The target is an N-acetyltransferase from the bacterium *Kribbella*, and the binder is a 63-residue miniprotein.

Target sequence: MLIDPRPSDDPALTLLLDLALKELFTRYPDSPSTHWVDPATSFLVALDDGDGLGCIGLMPVHDGVGEIKRMFVHENHRGQGIARRLVASVEAVARHRGATSLRLATGTRQPEAVALYESLGYRAISPYGKYVHDPLARCYAKRLT

Starting binder sequence: MLTRRQFRYYARKARRISRRQLRKQGLDPSEFRVTLDDEGIVKVTDRAIPGSVPVLAFKLPLQ

All the structures and effects described here were computed, not measured, and real binding may turn out differently.

The first variant carried a single mutation, L56I. Leu56 sits in the binder's third strand, where its side chain rested against the target's Thr34. The mutation was predicted to improve binding, so the L56I design became the reference, meaning the best design so far, against which the next variant was judged. In the new model, Ile56 leaned on the target's Trp36 instead of Thr34. Leucine and isoleucine are equally greasy and nearly the same size, so the likely difference is shape: isoleucine's bulk sits closer to the backbone, which may suit this spot beside an aromatic ring.

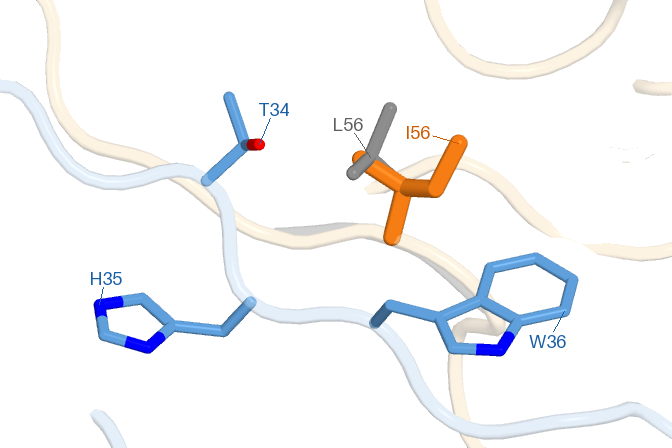
Close-up of L56I, with the old side chain in gray, the new one in orange and the target's Thr34, His35 and Trp36 in blue. In every panel, a dashed line is a polar contact in that particular model; the text counts only contacts that most of the models share.

Next came a pair, S52L and I56L. Ser52 lies in the loop leading into the third strand, where it touched the target's Ser8 and Asp9. I56L simply put back the leucine of the starting design, in place of an isoleucine that touched Trp36. Carrying both mutations, the binder was expected to attach to the target much less firmly, and the reference stayed as it was. Leu52 left Ser8 and Asp9 for the target's Thr14, the binder's Ile49 lost its contact with Asp9, and Leu56 touched both Thr34 and Trp36. A large greasy side chain is probably a poor match for a polar corner containing an aspartate, though the pair can't be cleanly separated.

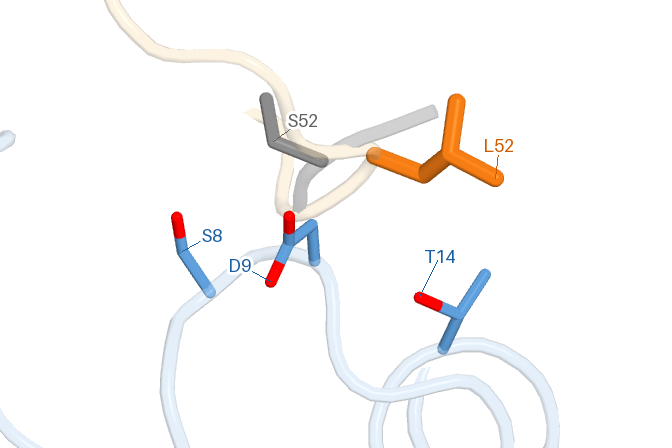
Close-up of S52L, with the target's Ser8, Asp9 and Thr14.

The following variant combined V53P with Q63R. Val53, in the same loop, was one of the binder's busiest residues: its backbone hydrogen-bonded to the backbone of the target's Ser8, and its side chain nestled among Ser8, Leu13, Leu17 and Phe43. Gln63, at the far end of the chain, had no steady contact with the target. The double variant's predicted affinity for the target decreased sharply, so the reference was unchanged. Pro53 kept Ser8, Leu17 and Phe43 but lost Leu13 and the backbone hydrogen bond. Ser52 also let go of Ser8 and Asp9, while the backbone of Gly51 picked up a hydrogen bond to Thr14. Arg63 still touched nothing steadily. Proline's ring stiffens the backbone and makes it a poor hydrogen-bonding partner, which probably hurt here.

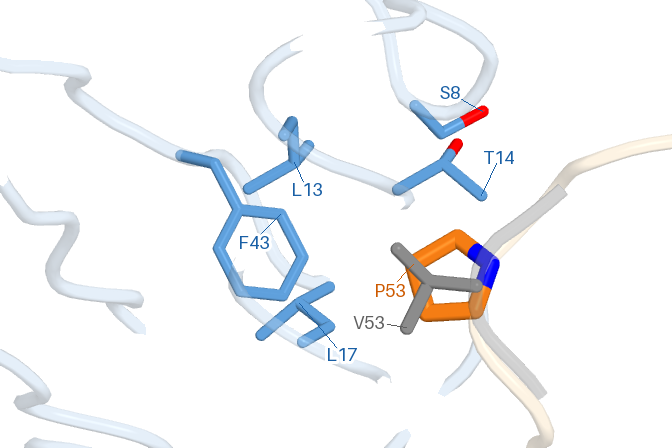
Close-up of V53P, with the target's Ser8, Leu13, Thr14, Leu17 and Phe43.

V53M tested the same position alone, replacing valine's compact side chain with a longer, more flexible one. For V53M, the predicted direction of binding was downward, and the reference held its place. The backbone hydrogen bond to Ser8 survived this time, so its loss can't be the reason. What changed was the side chain's company: Met53 touched Leu17, Val37 and Phe43, but no longer Ser8 or Leu13. Methionine is greasy enough for this pocket, but its length may fit less neatly than valine.

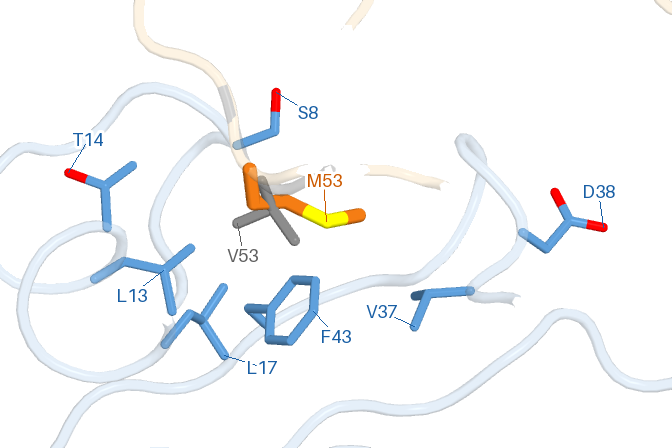
Close-up of V53M, with the target's Ser8, Leu13, Thr14, Leu17, Val37, Asp38 and Phe43.

A57Y swapped one of the smallest side chains for one of the largest. Ala57, in the third strand, touched the target's Leu21, and its backbone hydrogen-bonded to the backbone of His35. With A57Y introduced, the binder's predicted affinity for the target held steady, so the reference was kept. That is striking, given how much Tyr57 gained on paper: contacts with Leu21, Phe25, His35, Val37 and Arg70, plus a hydrogen bond to Arg70, with the backbone bond intact. The contacts don't explain why none of this paid off, but they do show that a longer contact list needn't mean a stronger predicted binder.

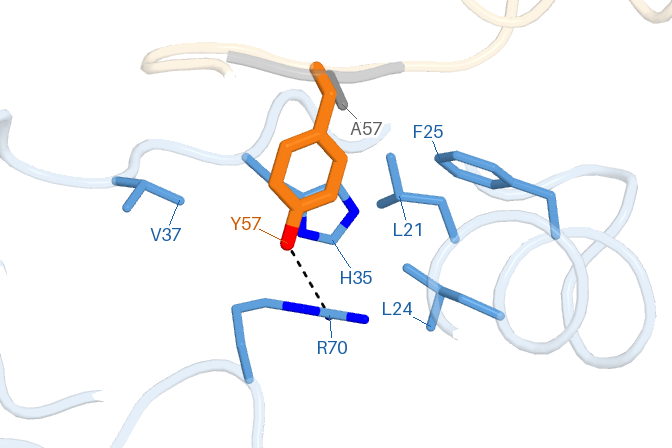
Close-up of A57Y, with the target's Leu21, Leu24, Phe25, His35, Val37 and Arg70.

The next variant paired Q21E with L27Y. Gln21, in the binder's first helix, touched the target's Thr34, while Leu27, in the loop just after that helix, touched Trp36. When both mutations went into the binder, predicted affinity for the target rose, and this double mutant became the new reference. Tyr27 kept Trp36, added Pro39 and formed a hydrogen bond to Asp38. Nearby, the binder's Phe32 also came to rest on Pro39. Glu21, by contrast, only grazed Thr34 and Trp36, and the backbone of Ala57 switched its hydrogen bond from His35 to Thr34. Tyrosine offers both an aromatic ring and a polar hydroxyl, a plausible match for a tryptophan with an aspartate close by. Still, the two mutations came together, so neither can claim the gain.

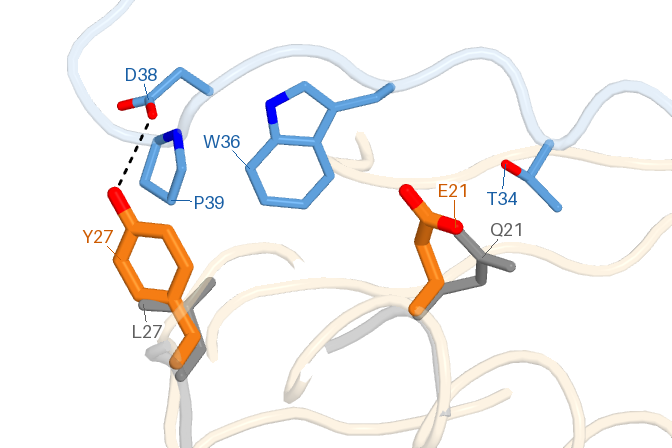
Close-up of L27Y and Q21E, with the target's Thr34, Trp36, Asp38 and Pro39.

Q25H changed another residue of the first helix, one whose side chain lay against Trp36. The mutation was predicted to have essentially no effect on binding, and the reference stayed put. His25 held on to Trp36, Glu21 gained a hydrogen bond and closer contact with Thr34, and Ala57's backbone lost its bond to Thr34. Glutamine and histidine are both polar and of middling size, which may be why the swap was tolerated.

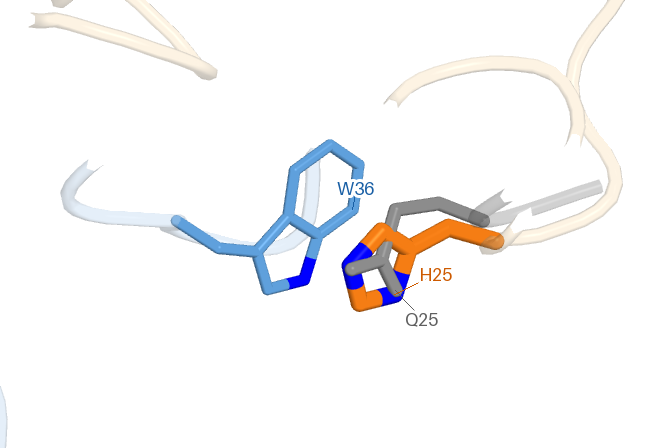
Close-up of Q25H, with the target's Trp36.

Four mutations arrived together in the next variant: Q25R, Y27P, T45N and I56L. Gln25 touched Trp36, Tyr27 held Trp36, Pro39 and Asp38, Thr45 in the second strand had no steady contact, and Ile56 touched Thr34 and Trp36. Carrying this set, the binder was expected to hold the target far less firmly, so the reference was retained. Arg25 still reached Trp36, but now sat near the target's Lys130, another positive charge. Pro27 kept only Trp36, losing Pro39 and the hydrogen bond to Asp38, and Phe32 lost Pro39 too. Leu56 kept both its partners, and Asn45 touched nothing steadily. Proline has no polar side-chain group with which to replace tyrosine's bond, a likely part of the loss, though four changes at once hide each one's share.

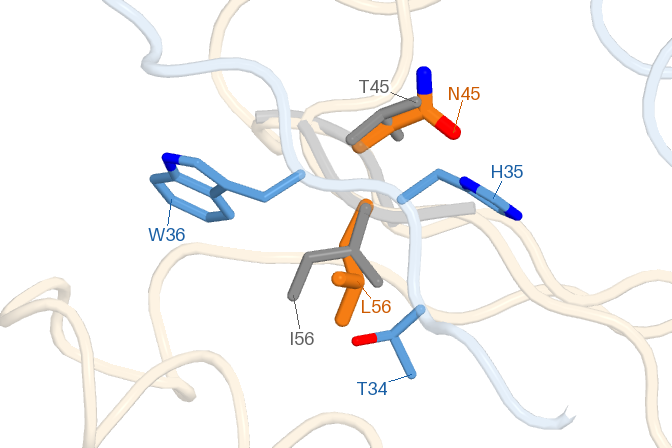
Close-up of I56L and T45N, with the target's Thr34, His35 and Trp36.

Another foursome followed: R47K, I49S, V53P and V55Y. Arg47 made no steady contact, Ile49 touched Asp9, and Val53 filled its usual greasy pocket while its backbone bonded to Ser8. Val55, in the third strand, touched Trp36 and Pro39 and paired its backbone with that of Val37. This variant's predicted affinity for the target decreased greatly, leaving the reference in place. Ser49 lost Asp9, and Pro53 lost the bond to Ser8 along with Leu13, Thr14 and Phe43. Tyr55 moved to His35, Asp38 and Pro39, its backbone now bonded to Trp36 rather than Val37. Tyr27 let go of Trp36 and Asp38, and Gln25 turned from Trp36 to His35. So much shifted that no single mutation can be blamed, but the bulk of Tyr55 may have helped to disturb the strand.

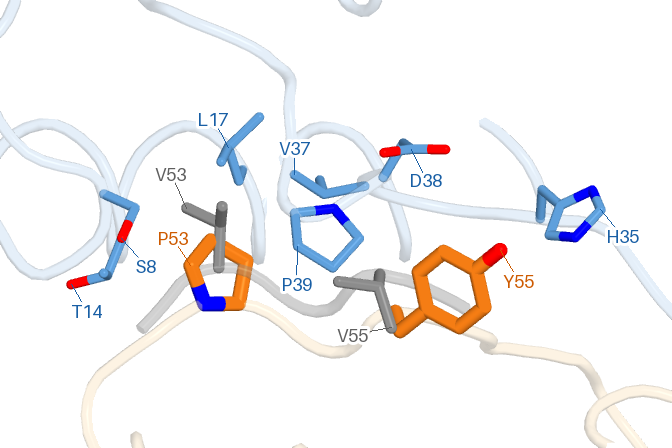
Close-up of V53P and V55Y, with the target's Ser8, Thr14, Leu17, His35, Val37, Asp38 and Pro39.

L22R returned to the first helix, where Leu22 only brushed the target's Trp36. For L22R, the predicted direction of binding was downward, and the reference stood. Arg22 had no steady contact at all. The larger changes were next door: Gln25 and Tyr27 both left Trp36, Tyr27 gave up Asp38, and each formed a hydrogen bond to His35 instead. A long, charged side chain probably suits the edge of a tryptophan less well than a greasy one, so even a light contact seems to have mattered.

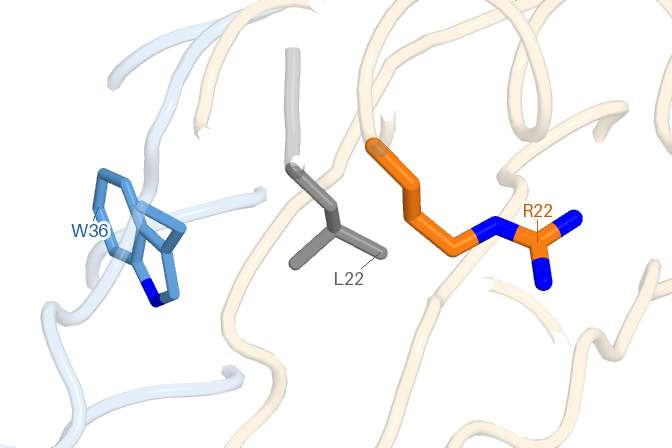
Close-up of L22R, with the target's Trp36.

F32Y added a single hydroxyl to a residue in the binder's first strand that rested on the target's Pro39. With F32Y introduced, the binder's predicted affinity for the target held steady, and the reference didn't change. Tyr32 made only light contact with Pro39, Ile56 lost Thr34, and Ala57's backbone bond moved from Thr34 back to His35. Both side chains are large and aromatic, so the near-tie is unsurprising, and this position seems to tolerate the extra polar group.

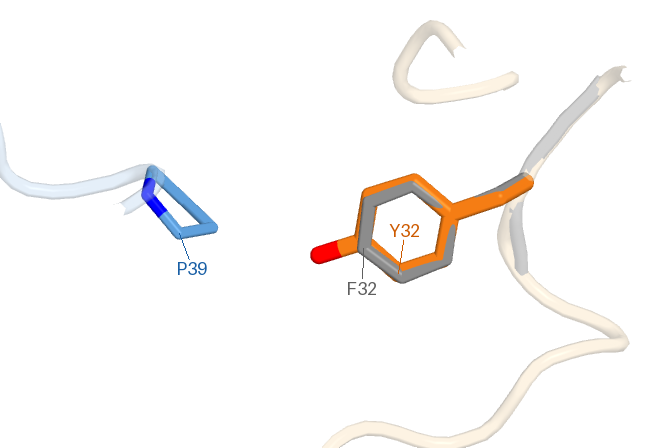
Close-up of F32Y, with the target's Pro39.

Q25W placed a large aromatic ring where Gln25 had lain against Trp36. When this mutation went into the binder, predicted affinity for the target fell steeply, so the reference was kept. The contacts looked deceptively healthy. Trp25 still touched Trp36, Glu21 gained a hydrogen bond to Thr34, and Ala57's backbone bonded to His35 once more; the only losses were Ile56's touch on Thr34 and Ala57's bond there. Nothing in that list accounts for so large a drop. Sheer size is one possibility, since tryptophan is much bulkier than glutamine.

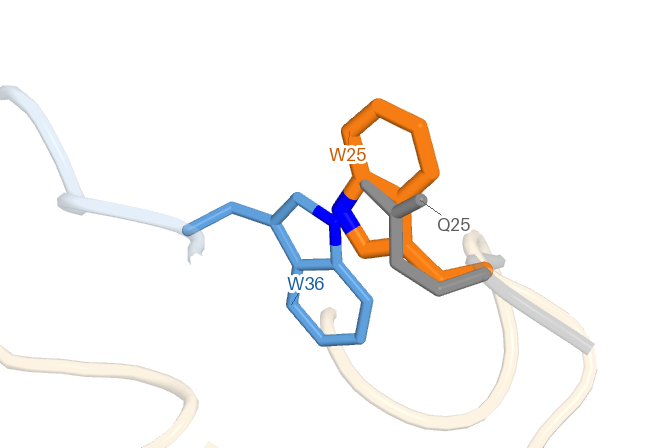
Close-up of Q25W, with the target's Trp36.

The next set was Q25R, Y27K, D37N and I49N. Gln25 touched Trp36, Tyr27 held Trp36, Pro39 and Asp38, Asp37 in the first strand touched nothing steadily, and Ile49 sat against Asp9. Together the four mutations were predicted to weaken binding, and the reference remained. Arg25 and Lys27 kept their contacts with Trp36, and Lys27 also kept Pro39, but the hydrogen bond to Asp38 was gone. Phe32 lost Pro39 as well. Asn49, on the other hand, gained a hydrogen bond to Asp9, and Asn37 stayed without contacts. Lysine carries a charge that could attract Asp38, but it lacks tyrosine's aromatic ring, which may matter beside Trp36.

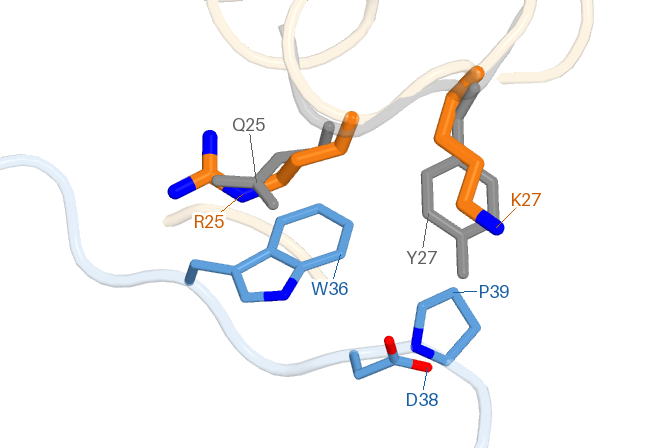
Close-up of Y27K and Q25R, with the target's Trp36, Asp38 and Pro39.

S52H and P54M changed the loop on either side of Val53. Ser52 touched Ser8 and Asp9, while Pro54 made only slight contact with the target's Leu21 and Val37. Carrying both, the binder was expected to attach much less firmly, and the reference was unchanged. Neither new side chain could be placed with confidence, so there are no reliable contacts from which to explain the drop. Both replacements are larger and more flexible than the originals, which may have unsettled a loop that depends on a close fit.

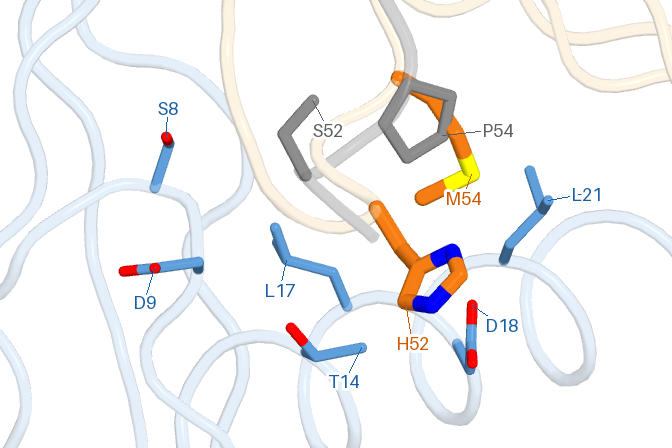
Close-up of P54M and S52H, with the target's Ser8, Asp9, Thr14, Leu17, Asp18 and Leu21.

E21S revisited position 21, where the reference's Glu21 only skimmed Thr34 and Trp36. The E21S variant's predicted affinity for the target decreased, so Glu21 stayed. Ser21 kept a faint touch on Thr34 but lost Trp36, and Ala57's backbone dropped its bond to Thr34. Serine is shorter and uncharged, so it probably can't offer what glutamate does at this edge of the site.

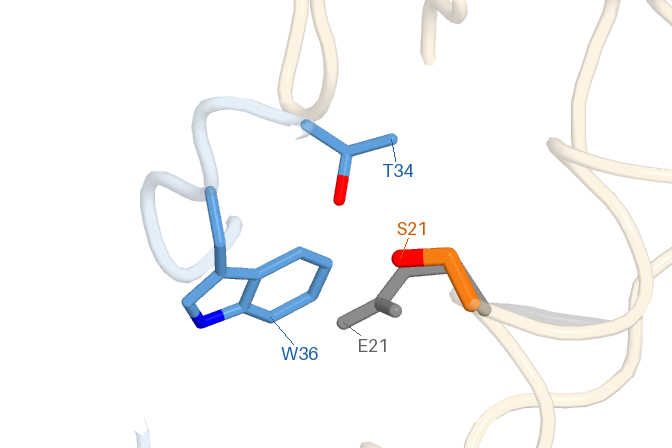
Close-up of E21S, with the target's Thr34 and Trp36.

Then came K24E, Q25H, E31Q and I49N in one variant. Lys24 in the helix and Glu31 in a loop had no steady contacts, Gln25 touched Trp36, and Ile49 touched Asp9. For this combination, the predicted direction of binding was upward, and it became the new reference. His25 stayed on Trp36, and Asn49 both touched Asp9 and hydrogen-bonded to it. Glu21, itself unchanged, now bonded to Thr34, touched Trp36 and formed a salt bridge with Lys130. Ile56 lost Thr34, as did Ala57's backbone, while Glu24 and Gln31 remained without contacts. Asparagine's polar side chain is a sensible neighbor for an aspartate. But Q25H alone had made no clear difference earlier, and nothing here isolates the other three mutations, so the gain belongs to the group.

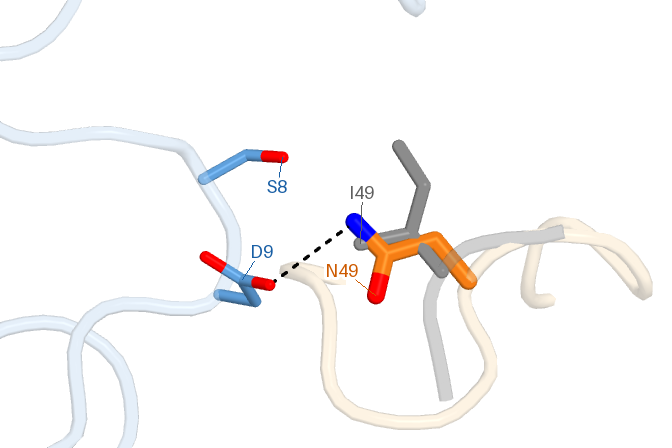
Close-up of I49N, with the target's Ser8 and Asp9.

H25V replaced the newly installed histidine, which lay against Trp36, with a smaller, greasy residue. With H25V introduced, the binder's predicted affinity for the target fell, and the reference kept His25. Val25 still touched Trp36, but Glu21 and Leu22 both let go of that tryptophan, Glu21 shifted toward Thr34, and Val53 lost Ser8. Valine is neither polar nor aromatic, and it may be too small to help hold the helix's neighboring contacts in place.

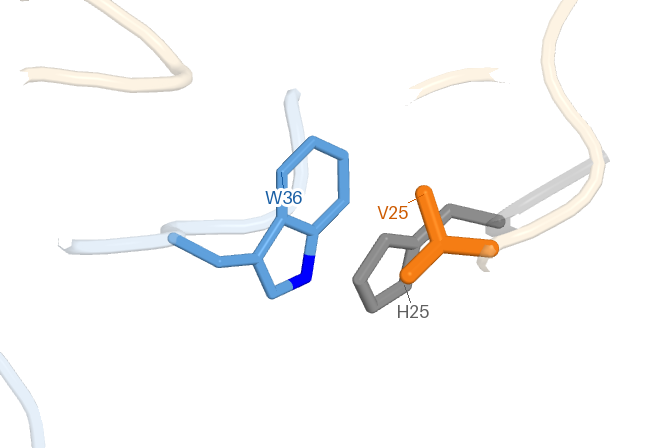
Close-up of H25V, with the target's Trp36.

V53I tried a modest enlargement of the loop valine, whose side chain touched Ser8, Leu13, Leu17 and Phe43. When this mutation went into the binder, predicted affinity for the target held, and the reference was left alone. Ile53 kept the backbone bond to Ser8 along with Leu13, Leu17 and Phe43, and swapped its side-chain contact with Ser8 for one with Thr14. Isoleucine is only slightly larger than valine and just as greasy, which fits the unchanged prediction.

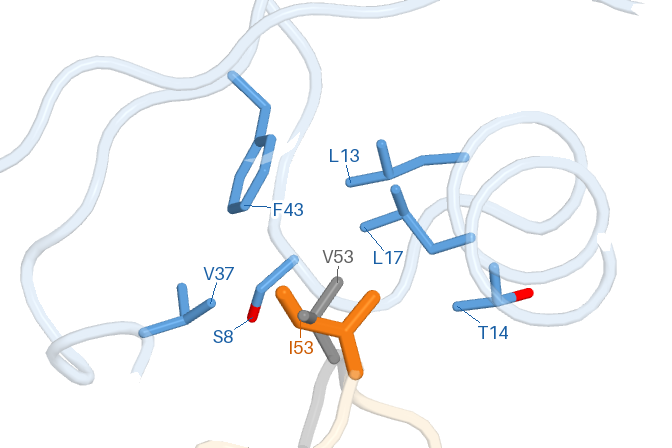
Close-up of V53I, with the target's Ser8, Leu13, Thr14, Leu17, Val37 and Phe43.

I17T and F58M were tested together. Ile17, in the first helix, barely reached Thr34, while Phe58, in the third strand, rested squarely on it. The pair was predicted to weaken binding, so the reference was not replaced. Thr17 and Met58 both kept their contacts with Thr34, Tyr27 added a touch on Asp38, and Ile56 regained Thr34. The contacts therefore don't explain the decline. Losing phenylalanine's flat ring or isoleucine's greasy bulk could each have contributed.

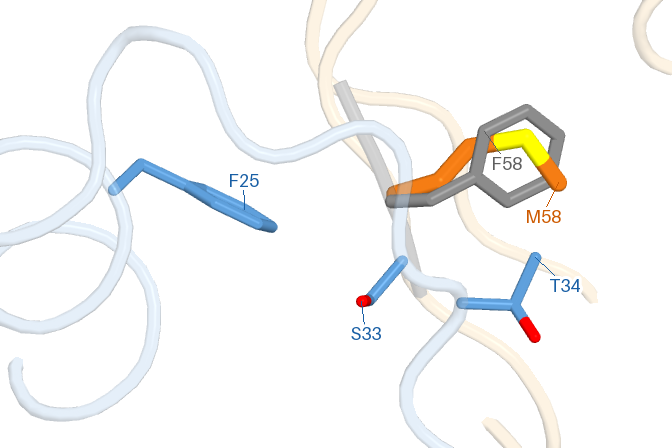
Close-up of F58M, with the target's Phe25, Ser33 and Thr34.

The best design overall was therefore the one that combined K24E, Q25H, E31Q and I49N with the earlier Q21E, L27Y and L56I. Its computed binding was much stronger than the starting design's.

Best binder sequence: MLTRRQFRYYARKARRISRRELREHGYDPSQFRVTLDDEGIVKVTDRANPGSVPVIAFKLPLQ

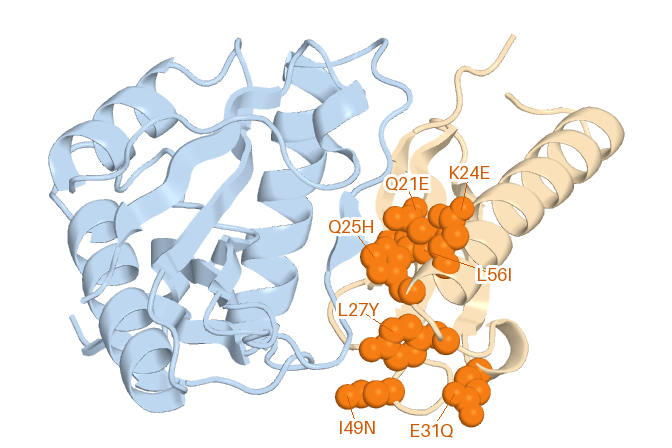
The whole complex of the best design, with the target in pale blue, the binder in pale orange and the side chains that differ from the start shown as orange spheres.

What does this target want from a binder? The predictions favor a compact, greasy residue at position 53, facing the target's Leu13, Leu17 and Phe43. Valine and isoleucine scored alike, methionine did worse, and proline appeared only in variants that fell sharply. Beside it, the predictions favor keeping Ser52 small and polar near Ser8 and Asp9: both variants that replaced it dropped steeply, though each carried a second mutation.

The target's Trp36 is the other anchor. At position 25, which lies against it, glutamine and histidine are the safer choices. Valine and tryptophan each did worse alone, and arginine appeared only in weaker combinations. Position 22 should stay greasy rather than become arginine. At position 27, tyrosine can serve Trp36, Pro39 and Asp38 together, and the combinations that replaced it with proline or lysine lost ground, but its own share of the gain was never isolated. Isoleucine is favored over leucine at position 56, on the strength of the first variant.

Charge and polarity matter around the rim. Glutamate at position 21 was favored over serine and can pair with Lys130, while the binder's Lys43, never varied, pairs with the target's Asp18. Asparagine at position 49 makes chemical sense beside Asp9, but it appeared in one weaker and one stronger combination, so the case for it is tentative. Positions 32 and 57 tolerated tyrosine without any predicted benefit. Above all, the predictions warn against bulk or stiffness in the loop around Val53, and against judging a mutation by its number of contacts alone.